# A two-helix grip on a DUF1573 domain

The target was a DUF1573 domain-containing protein from a Bacteroidota bacterium, possibly shown here as one domain of a longer chain. The binder was a minibinder of 67 residues. Structures and outcomes alike were computed: each effect comes from scoring the interface in a modelled structure, and no experiment has tested any of them.

Target sequence: MRSVLWWGGLALAWAQGVLQVAPVEHPFGRVRQGTLVKATFTLRNSGTEAVQIQDIKPSCNCSVLSWERRTLLPGDSLKVEATFNTAGKVGRQRKSFAVLSTAQNSPLLFYLVGEVEASTPYGDE

Starting binder sequence: QEFSEEFLSVARFFRKILLEFKEVLRSGREPTREELERFEFLFEFFRENLSEEEKEFFRRMIEFILQ

Structure prediction before any mutation:
């Protein structure tokens, strides 16, 4: 039973957009350099007000994002496709993305994590 | 040169992150993992995505906020 922790005139104070992302971190394992890593994340408005996604920015220009531009009503979900280009990357990678929105918890971060193996014809001699 | 509305919208979110950083410095506490991750995002984004004019705008904003 959820107690009324906020009441009185507080119904208006509870009106807020809140985003959640799942997963927060997407493991892509171990890939060869040059691989395009693709992953899907789900944004959900778990708050009580509509949320507008203003933008989703990768921290570097090595990634691109695709999502449908629309308002998320309370309870709505939205899929976000991320593509990380591993060209020029080697070793442990943790790539971050920021969801810029009208939500109270903006910016919201999510990640691709994994390892990129060097791709060289003479590196395994 | 005039900054796009998209850039100015992003700058608003960076200001939020810088204010979090200032509060950590003012308090002397250790930053949380989430705060460190937001700081790391900001610095990588700054390095990777901004023109020289946009970087100068952020440098001035950093100086103003962190005084």
């Amino acid at each position: 039973m959820r107690s009324v922790l906020w009441w009185g005139g507080l119904a208006l104070a509870w009106a807020q957009g809140v985003l959640q992302v799942a997963p927060v971190e997407h493991p892509f394992g171990r890939v060869r350099q040059g691989t395009l890593v693709k992953a899907t994340f789900t944004l959900r408005n778990s708050g009580t007000e509509a949320v507008q996604i203003q933008d989703i920015k990768p921290s570097c220009n090595c990634s691109v994002l695709s999502w449908e531009r629309r308002t998320l009503l309370p309870g709505d979900s939205l899929k976000v496709e991320a593509t990380f280009n591993t060209a020029g990357k080697v070793g442990r990678q943790r790539k971050s993305f920021a969801v810029l929105s009208t939500a109270q918890n903006s910016p919201l971060l999510f990640y691709l994590v994994g390892e990129v193996e060097a791709s060289t014809p003479y590196g395994d001699e | 040169q005039e900054f796009s509305e998209e850039f100015l919208s992003v700058a608003r979110f960076f200001r939020k992150i810088l204010l979090e950083f200032k509060e950590v410095l003012r308090s002397g506490r250790e930053p949380t993992r989430e705060e460190l991750e937001r700081f790391e995002f900001l610095f990588e984004f700054f390095r990777e995505n901004l023109s020289e004019e946009e970087k100068e705008f952020f440098r001035r904003m950093i100086e103003f906020i962190l005084q």

## How the starting design sat

The binder laid two helices and the loop after them across the target. Its contacts reached target strand residues such as Q54, K57, R94, F97, L100, L109 and Y111, and loop residues S59, C60, S106 and P107.

On helix 1, E6 formed a salt bridge with the target's K57, although D55, another acid, lay close by. V10 also rested on K57, F13 lay against Q54, L100 and S106, K16 hydrogen-bonded to the backbone of S106, and I17 met P107. On helix 2, E37 paired with R94 and hydrogen-bonded to Y111, while R38 covered P107. F41 spanned K57, P58, S59, S96, F97, A98 and L109. Next to it, E44 hydrogen-bonded to S59, F45 lay on K57, and E48 sat against C60. In the loop, N49 hydrogen-bonded to the backbone of S59.

## The helix 2 aromatic and its helix 1 counterpart

The first candidate carried F41E, which replaced the ring lying across the target from K57 to L109 with an acid. It ranked far worse, so the starting design remained the running best. The model could not place E41 with confidence. A likely reason is that a charged side chain gave up the nonpolar contact the ring had made with F97, A98 and L109.

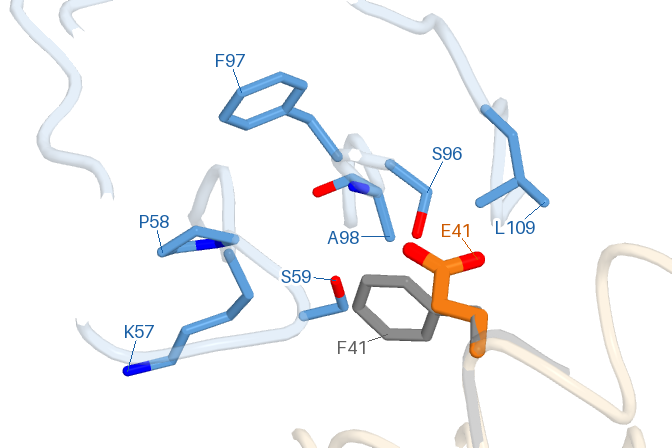
F41E, with the old side chain in gray, the new one in orange and target residues including K57, F97 and L109 in blue; the variant is laid onto the earlier design's pose. Throughout, dashed lines are the polar contacts of just the one model drawn; the text follows the consensus of the predictions, so the two can differ.

F13T came next, on helix 1, where F13 had touched the target's Q54, L100 and S106. This candidate ranked about level with the running best, which stayed in place. T13 kept L100 and met P107 instead of Q54 and S106. The smaller side chain still found nonpolar contact, which may be why little was lost.

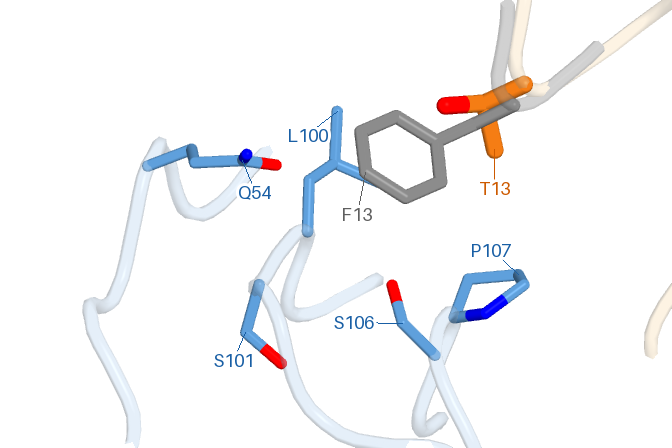
F13T beside target residues Q54, L100, S101, S106 and P107.

The third candidate joined two helix 2 changes, E37K/F41Y. E37 had bridged to the target's R94 and bonded to Y111; F41 had its broad contact from K57 to L109. The pair ranked worse and was not carried forward. Y41 kept much of the packing and added a hydrogen bond to the backbone of K57, whereas K37 made only faint contact with L109 and Y111. Placing a positive charge near R94 probably hurt, but the two changes were not separated.

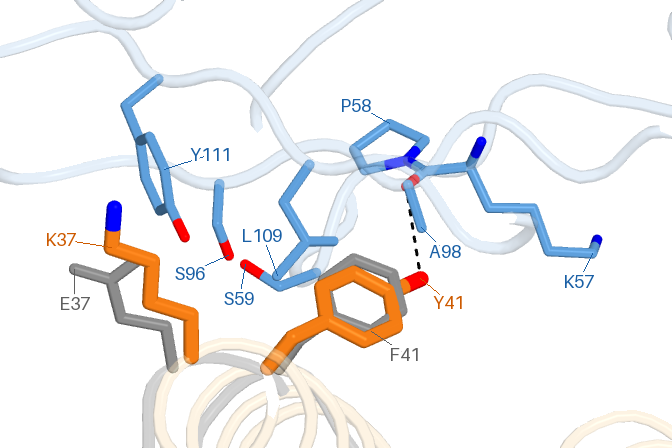
E37K/F41Y beside target residues including K57, S96, L109 and Y111.

## Both flanks and the loop

E6T/R38I altered one residue on each helix: E6, which was paired with the target's K57 but near the acidic D55, and R38, which lay on P107. The outcome was about even, and the running best stood. T6 hydrogen-bonded to K57 and packed against it, I38 covered P107 and L109, and the unchanged S9 gained contact with D55, including a hydrogen bond. These replacement contacts may have offset the lost salt bridge.

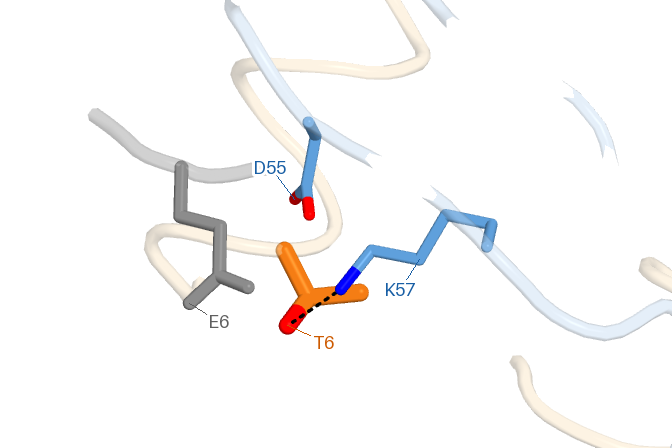
E6T beside target residues D55 and K57, with the old binder laid onto the new pose.

R38H/F41R changed two helix 2 neighbors, one resting on the target's P107 and the other on the patch from K57 to L109. This candidate ranked far worse, leaving the running best untouched. Neither H38 nor R41 was placed with confidence. Exchanging the ring at 41 for a positive charge, with K57 and R94 in the area, is a plausible cause, though H38 may have contributed.

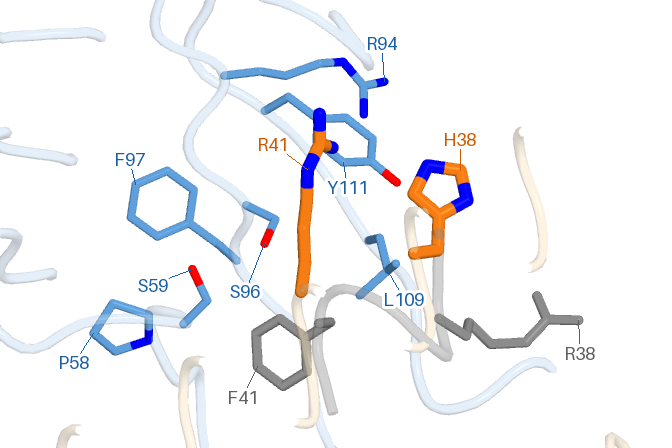
R38H/F41R near target residues including P58, R94, F97 and L109; the variant is laid onto the earlier design's pose.

In the loop, N49D replaced the amide that hydrogen-bonded to the backbone of the target's S59 with an acid of similar size. It ranked worse, and N49 was retained. D49 had no reliably modelled position. Since size hardly changed, the new negative charge is the likelier source of the trouble.

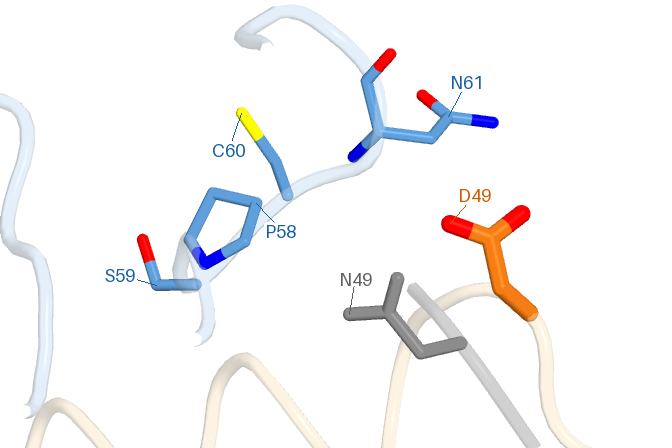
N49D near target residues P58, S59, C60 and N61; the variant is laid onto the earlier design's pose.

F41D then put a shorter acid where the phenylalanine had covered the target's K57, F97, A98, L109 and their neighbors. The result was again far worse, and the running best did not change. D41 could not be placed confidently either. As with E41, a small charged group probably could not replace the ring's nonpolar contact, even with K57 nearby.

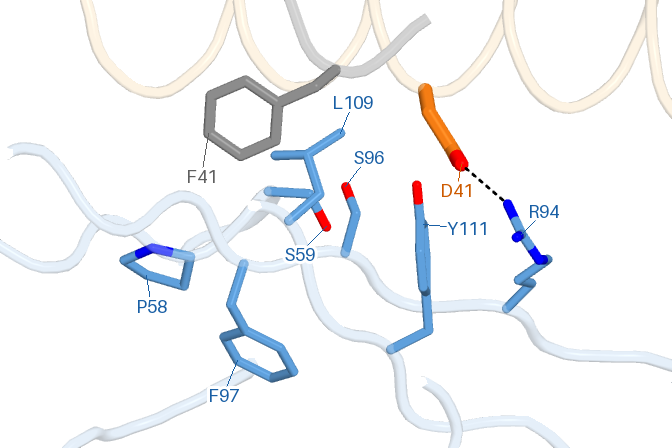
F41D beside target residues including P58, R94, F97 and L109.

## Helix 1 along Q54 and P107

S9A/F13Y returned to helix 1. S9 had made only marginal contact with the target's Q54, while F13 lay on Q54, L100 and S106. The candidate came out about even, so it did not displace the running best. A9 made no steady contact. Y13 hydrogen-bonded to Q54 and to the backbone of S101, and it packed on Q54, L100 and S101. The aromatic ring was preserved, but the added polar contacts brought no clear predicted gain.

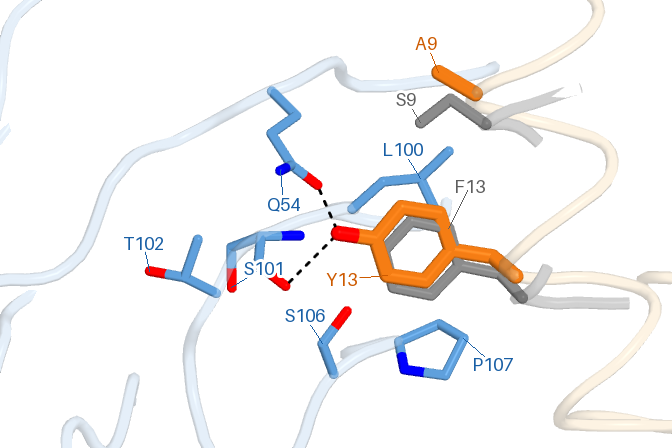
S9A/F13Y beside target residues including Q54, L100, S101 and P107.

R12K/I17L made two conservative changes on the same helix: R12 had grazed the target's Q54, and I17 had packed on P107. The ranking was nearly unchanged, and the running best stayed. K12 still only grazed Q54, and L17 still covered P107. Charge was conserved at one position and nonpolar character at the other, which fits the flat result.

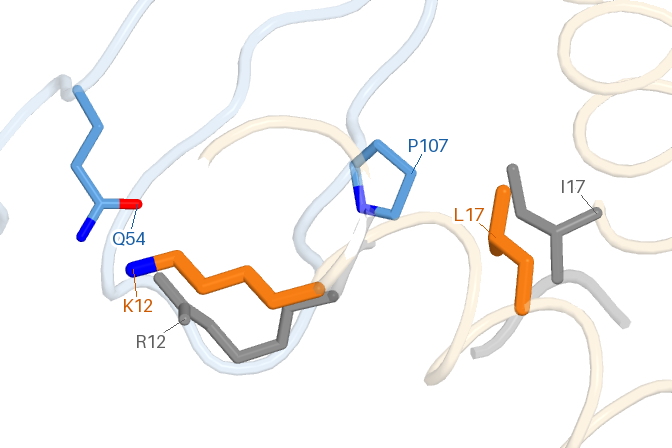
R12K/I17L beside target residues Q54 and P107.

## Position 41 and its neighbor F45

F41V tested a nonpolar side chain without a ring against the same target patch, K57 to A98 and L109. The candidate ranked far worse and was set aside. V41 had no confident placement. Nonpolar character alone was evidently not enough in the model; the smaller side chain probably left much of the patch uncovered.

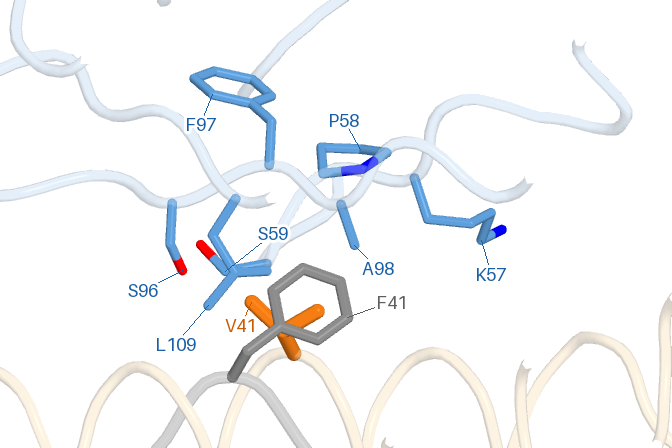
F41V beside target residues including K57, F97, A98 and L109.

F41N offered a neutral, polar side chain in place of the ring on that patch. It, too, ranked far worse, and F41 remained in the running best. N41 was not confidently placed. Removing the acid's charge did not rescue the position, so the loss of a large nonpolar surface is the simpler explanation.

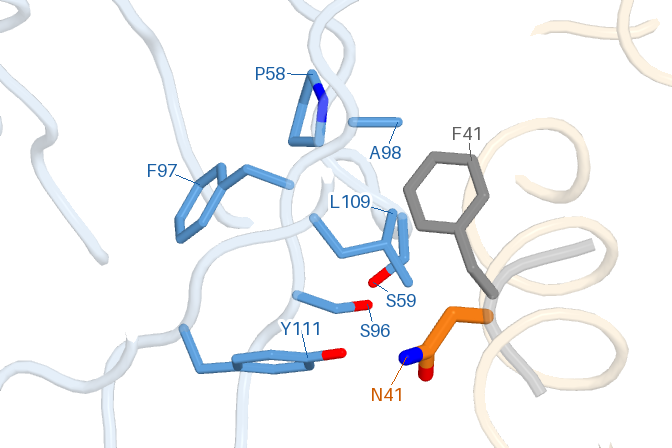
F41N near target residues including P58, F97, L109 and Y111; the variant is laid onto the earlier design's pose.

F41W/F45H changed both helix 2 phenylalanines: F41 on its broad patch and F45 on the target's K57. The double change ranked worse, and the running best was kept. Neither new side chain had a dependable position. W41 was bulkier and H45 more polar than the residue it replaced, but this candidate cannot say which mattered.

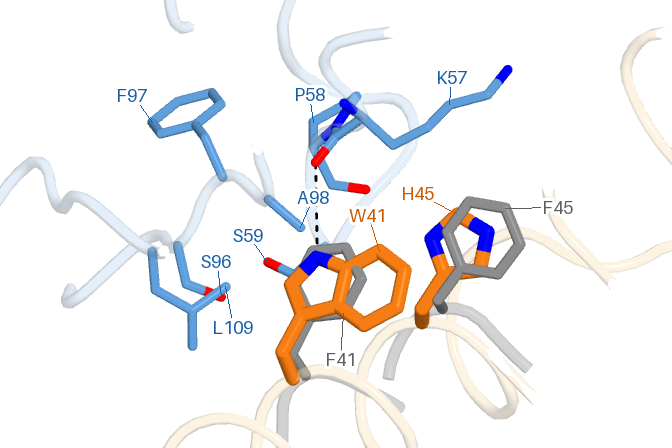
F41W/F45H beside target residues including K57, S59, F97 and L109.

## Position 9, then positions 37 and 49

S9I exchanged a small polar residue on helix 1, in slight contact with the target's Q54, for a branched nonpolar one. This candidate ranked far better and became the running best. I9 packed on Q54 and L100. A larger nonpolar side chain could fill space that serine left open, and that A9 would have been too small to reach.

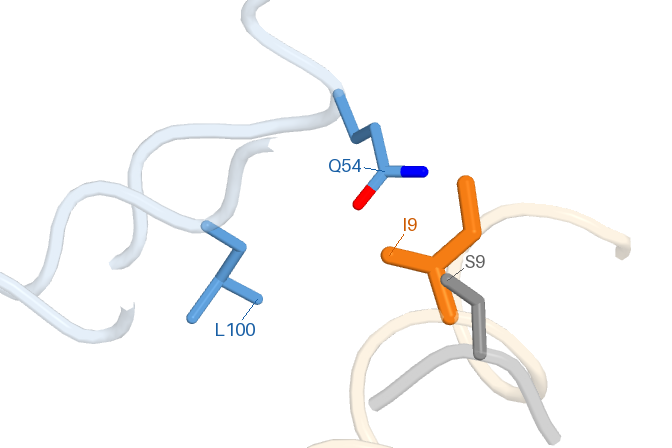
S9I beside target residues Q54 and L100.

E37D/N49Q built on that design. E37 bridged to the target's R94 and bonded to Y111; N49 now hydrogen-bonded to the backbone of S59 and N61 and packed on C60. The pair ranked better and became the running best in turn. D37 kept the salt bridge and hydrogen bond while also packing on Y111. Q49 hydrogen-bonded to the backbone of P58 and C60 and packed on S59 and C60. Both changes conserved charge character, but their shares of the gain remain unknown.

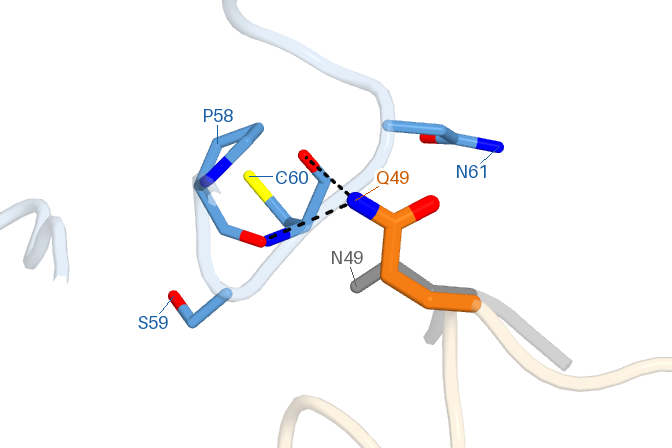
N49Q beside target residues P58, S59, C60 and N61.

## F41 with partners on both helices

E34N/F41W paired a helix 2 residue that had no steady target contact with the phenylalanine on the K57 to L109 patch. It ranked worse, leaving the running best as it was. N34 still touched nothing steadily. W41 hydrogen-bonded to the backbone of K57 and packed on S59, S96, A98 and L109, but no longer on P58 or F97; elsewhere, F13 gained P107. The larger ring may have fitted the patch less well, although E34N was also present.

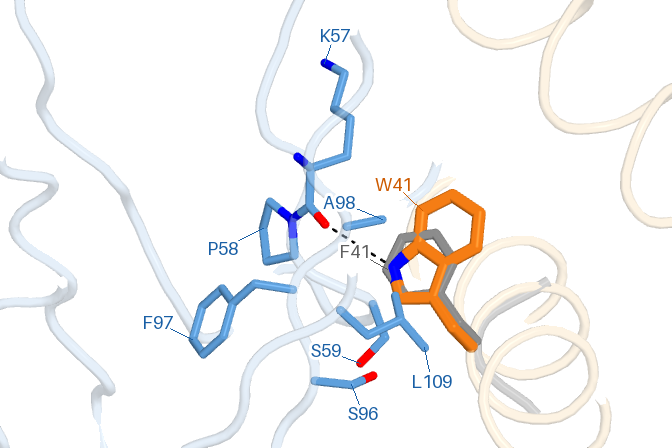
F41W beside target residues including K57, S59, F97 and L109.

K16R/F45H combined a helix 1 residue hydrogen-bonded to the backbone of the target's S106 with the helix 2 ring on K57. The candidate ranked far worse and was not adopted. Yet R16 kept its hydrogen bond, and H45 stayed on K57 while adding a hydrogen bond to the backbone of P58. R38 lost its contact with L109, but the contacts do not account for so large a drop.

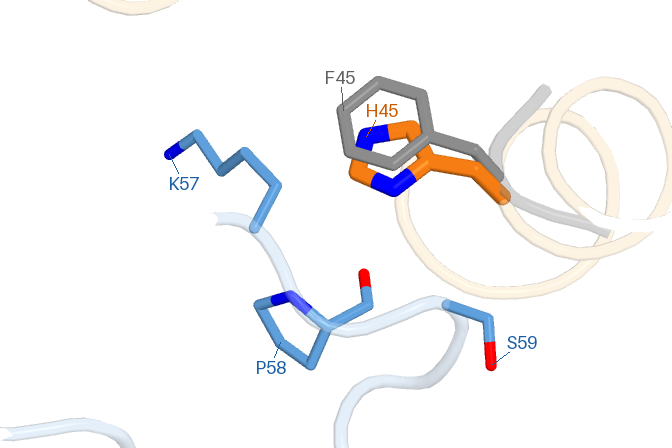
F45H beside target residues K57, P58 and S59.

F13L/F41W altered a large ring on each helix: F13, now on the target's L100 and S106, and F41 on its usual patch. The outcome was far worse, and the running best held. L13 packed on L100 and P107. W41 bonded to the backbone of K57 and packed on K57, S59, S96 and A98, missing P58, F97 and L109, while E44 gained a salt bridge with K95. That extra charge pairing evidently did not compensate; the narrower contact at 41 may have contributed.

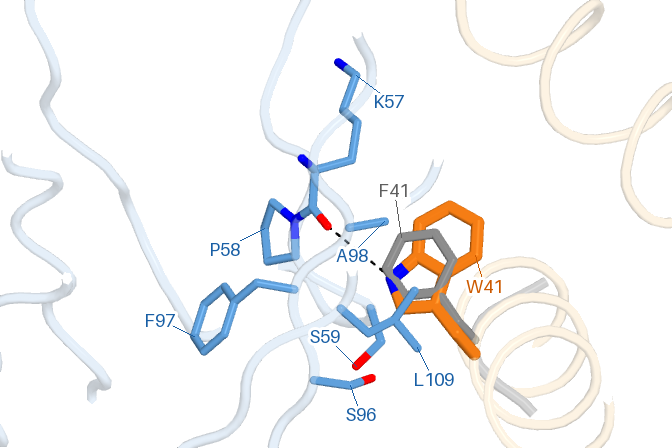
F41W beside target residues including K57, P58, F97 and L109.

## What this target wants from a binder

The overall best was the starting design with S9I, E37D and N49Q, and it ranked far better than the start.

Final binder sequence: QEFSEEFLIVARFFRKILLEFKEVLRSGREPTREELDRFEFLFEFFREQLSEEEKEFFRRMIEFILQ

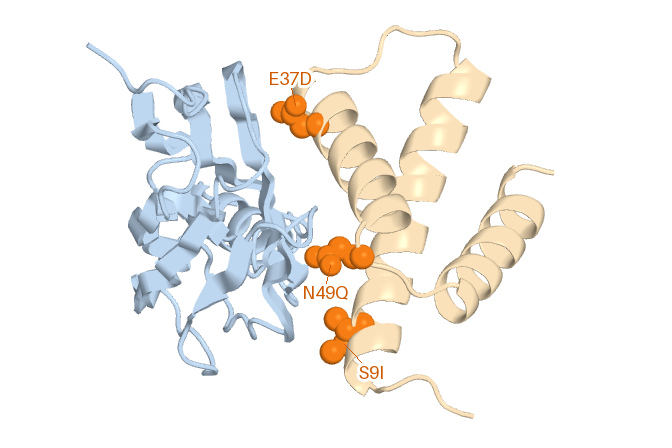
The whole final complex, with the target in pale blue, the binder in pale orange and the side chains that differ from the start as orange spheres.

The predictions favor a phenylalanine at position 41, lying across the target's K57, P58, S59, S96, F97, A98 and L109. Acids, asparagine and valine there each ranked far worse on their own, as did arginine alongside R38H. Tyrosine and tryptophan ranked worse or far worse too, but only ever in company, so the case against them is less certain.

Position 9 is favored as a sizable nonpolar residue against Q54 and L100. Isoleucine alone brought a large predicted gain, while alanine, tried with F13Y, brought none. Position 13 appears more forgiving: threonine alone, and tyrosine with S9A, ranked about even. Leucine there was tried only beside F41W, so its own effect is unknown.

At position 37, an acid suits R94 and Y111. Aspartate was part of a better pair and lysine part of a worse one, so both readings are tentative. Position 49 seems to want a neutral amide facing the backbone of the S59 loop. An acid there ranked worse by itself; glutamine's benefit was never separated from E37D.

Around the edges, P107 accepted either isoleucine or leucine from position 17, and position 6 tolerated threonine beside K57, both in paired changes. F45 is best kept on K57 for now, since histidine appeared only in candidates that ranked worse, always with another change. V10, E44 and E48 were never varied, so their contacts show where they sit but not how much they matter.

The main things to avoid are charged, small or purely polar side chains at position 41 and an acid at position 49. A new hydrogen bond or salt bridge is also no assurance of a better predicted interface: several candidates gained one and still ranked no higher.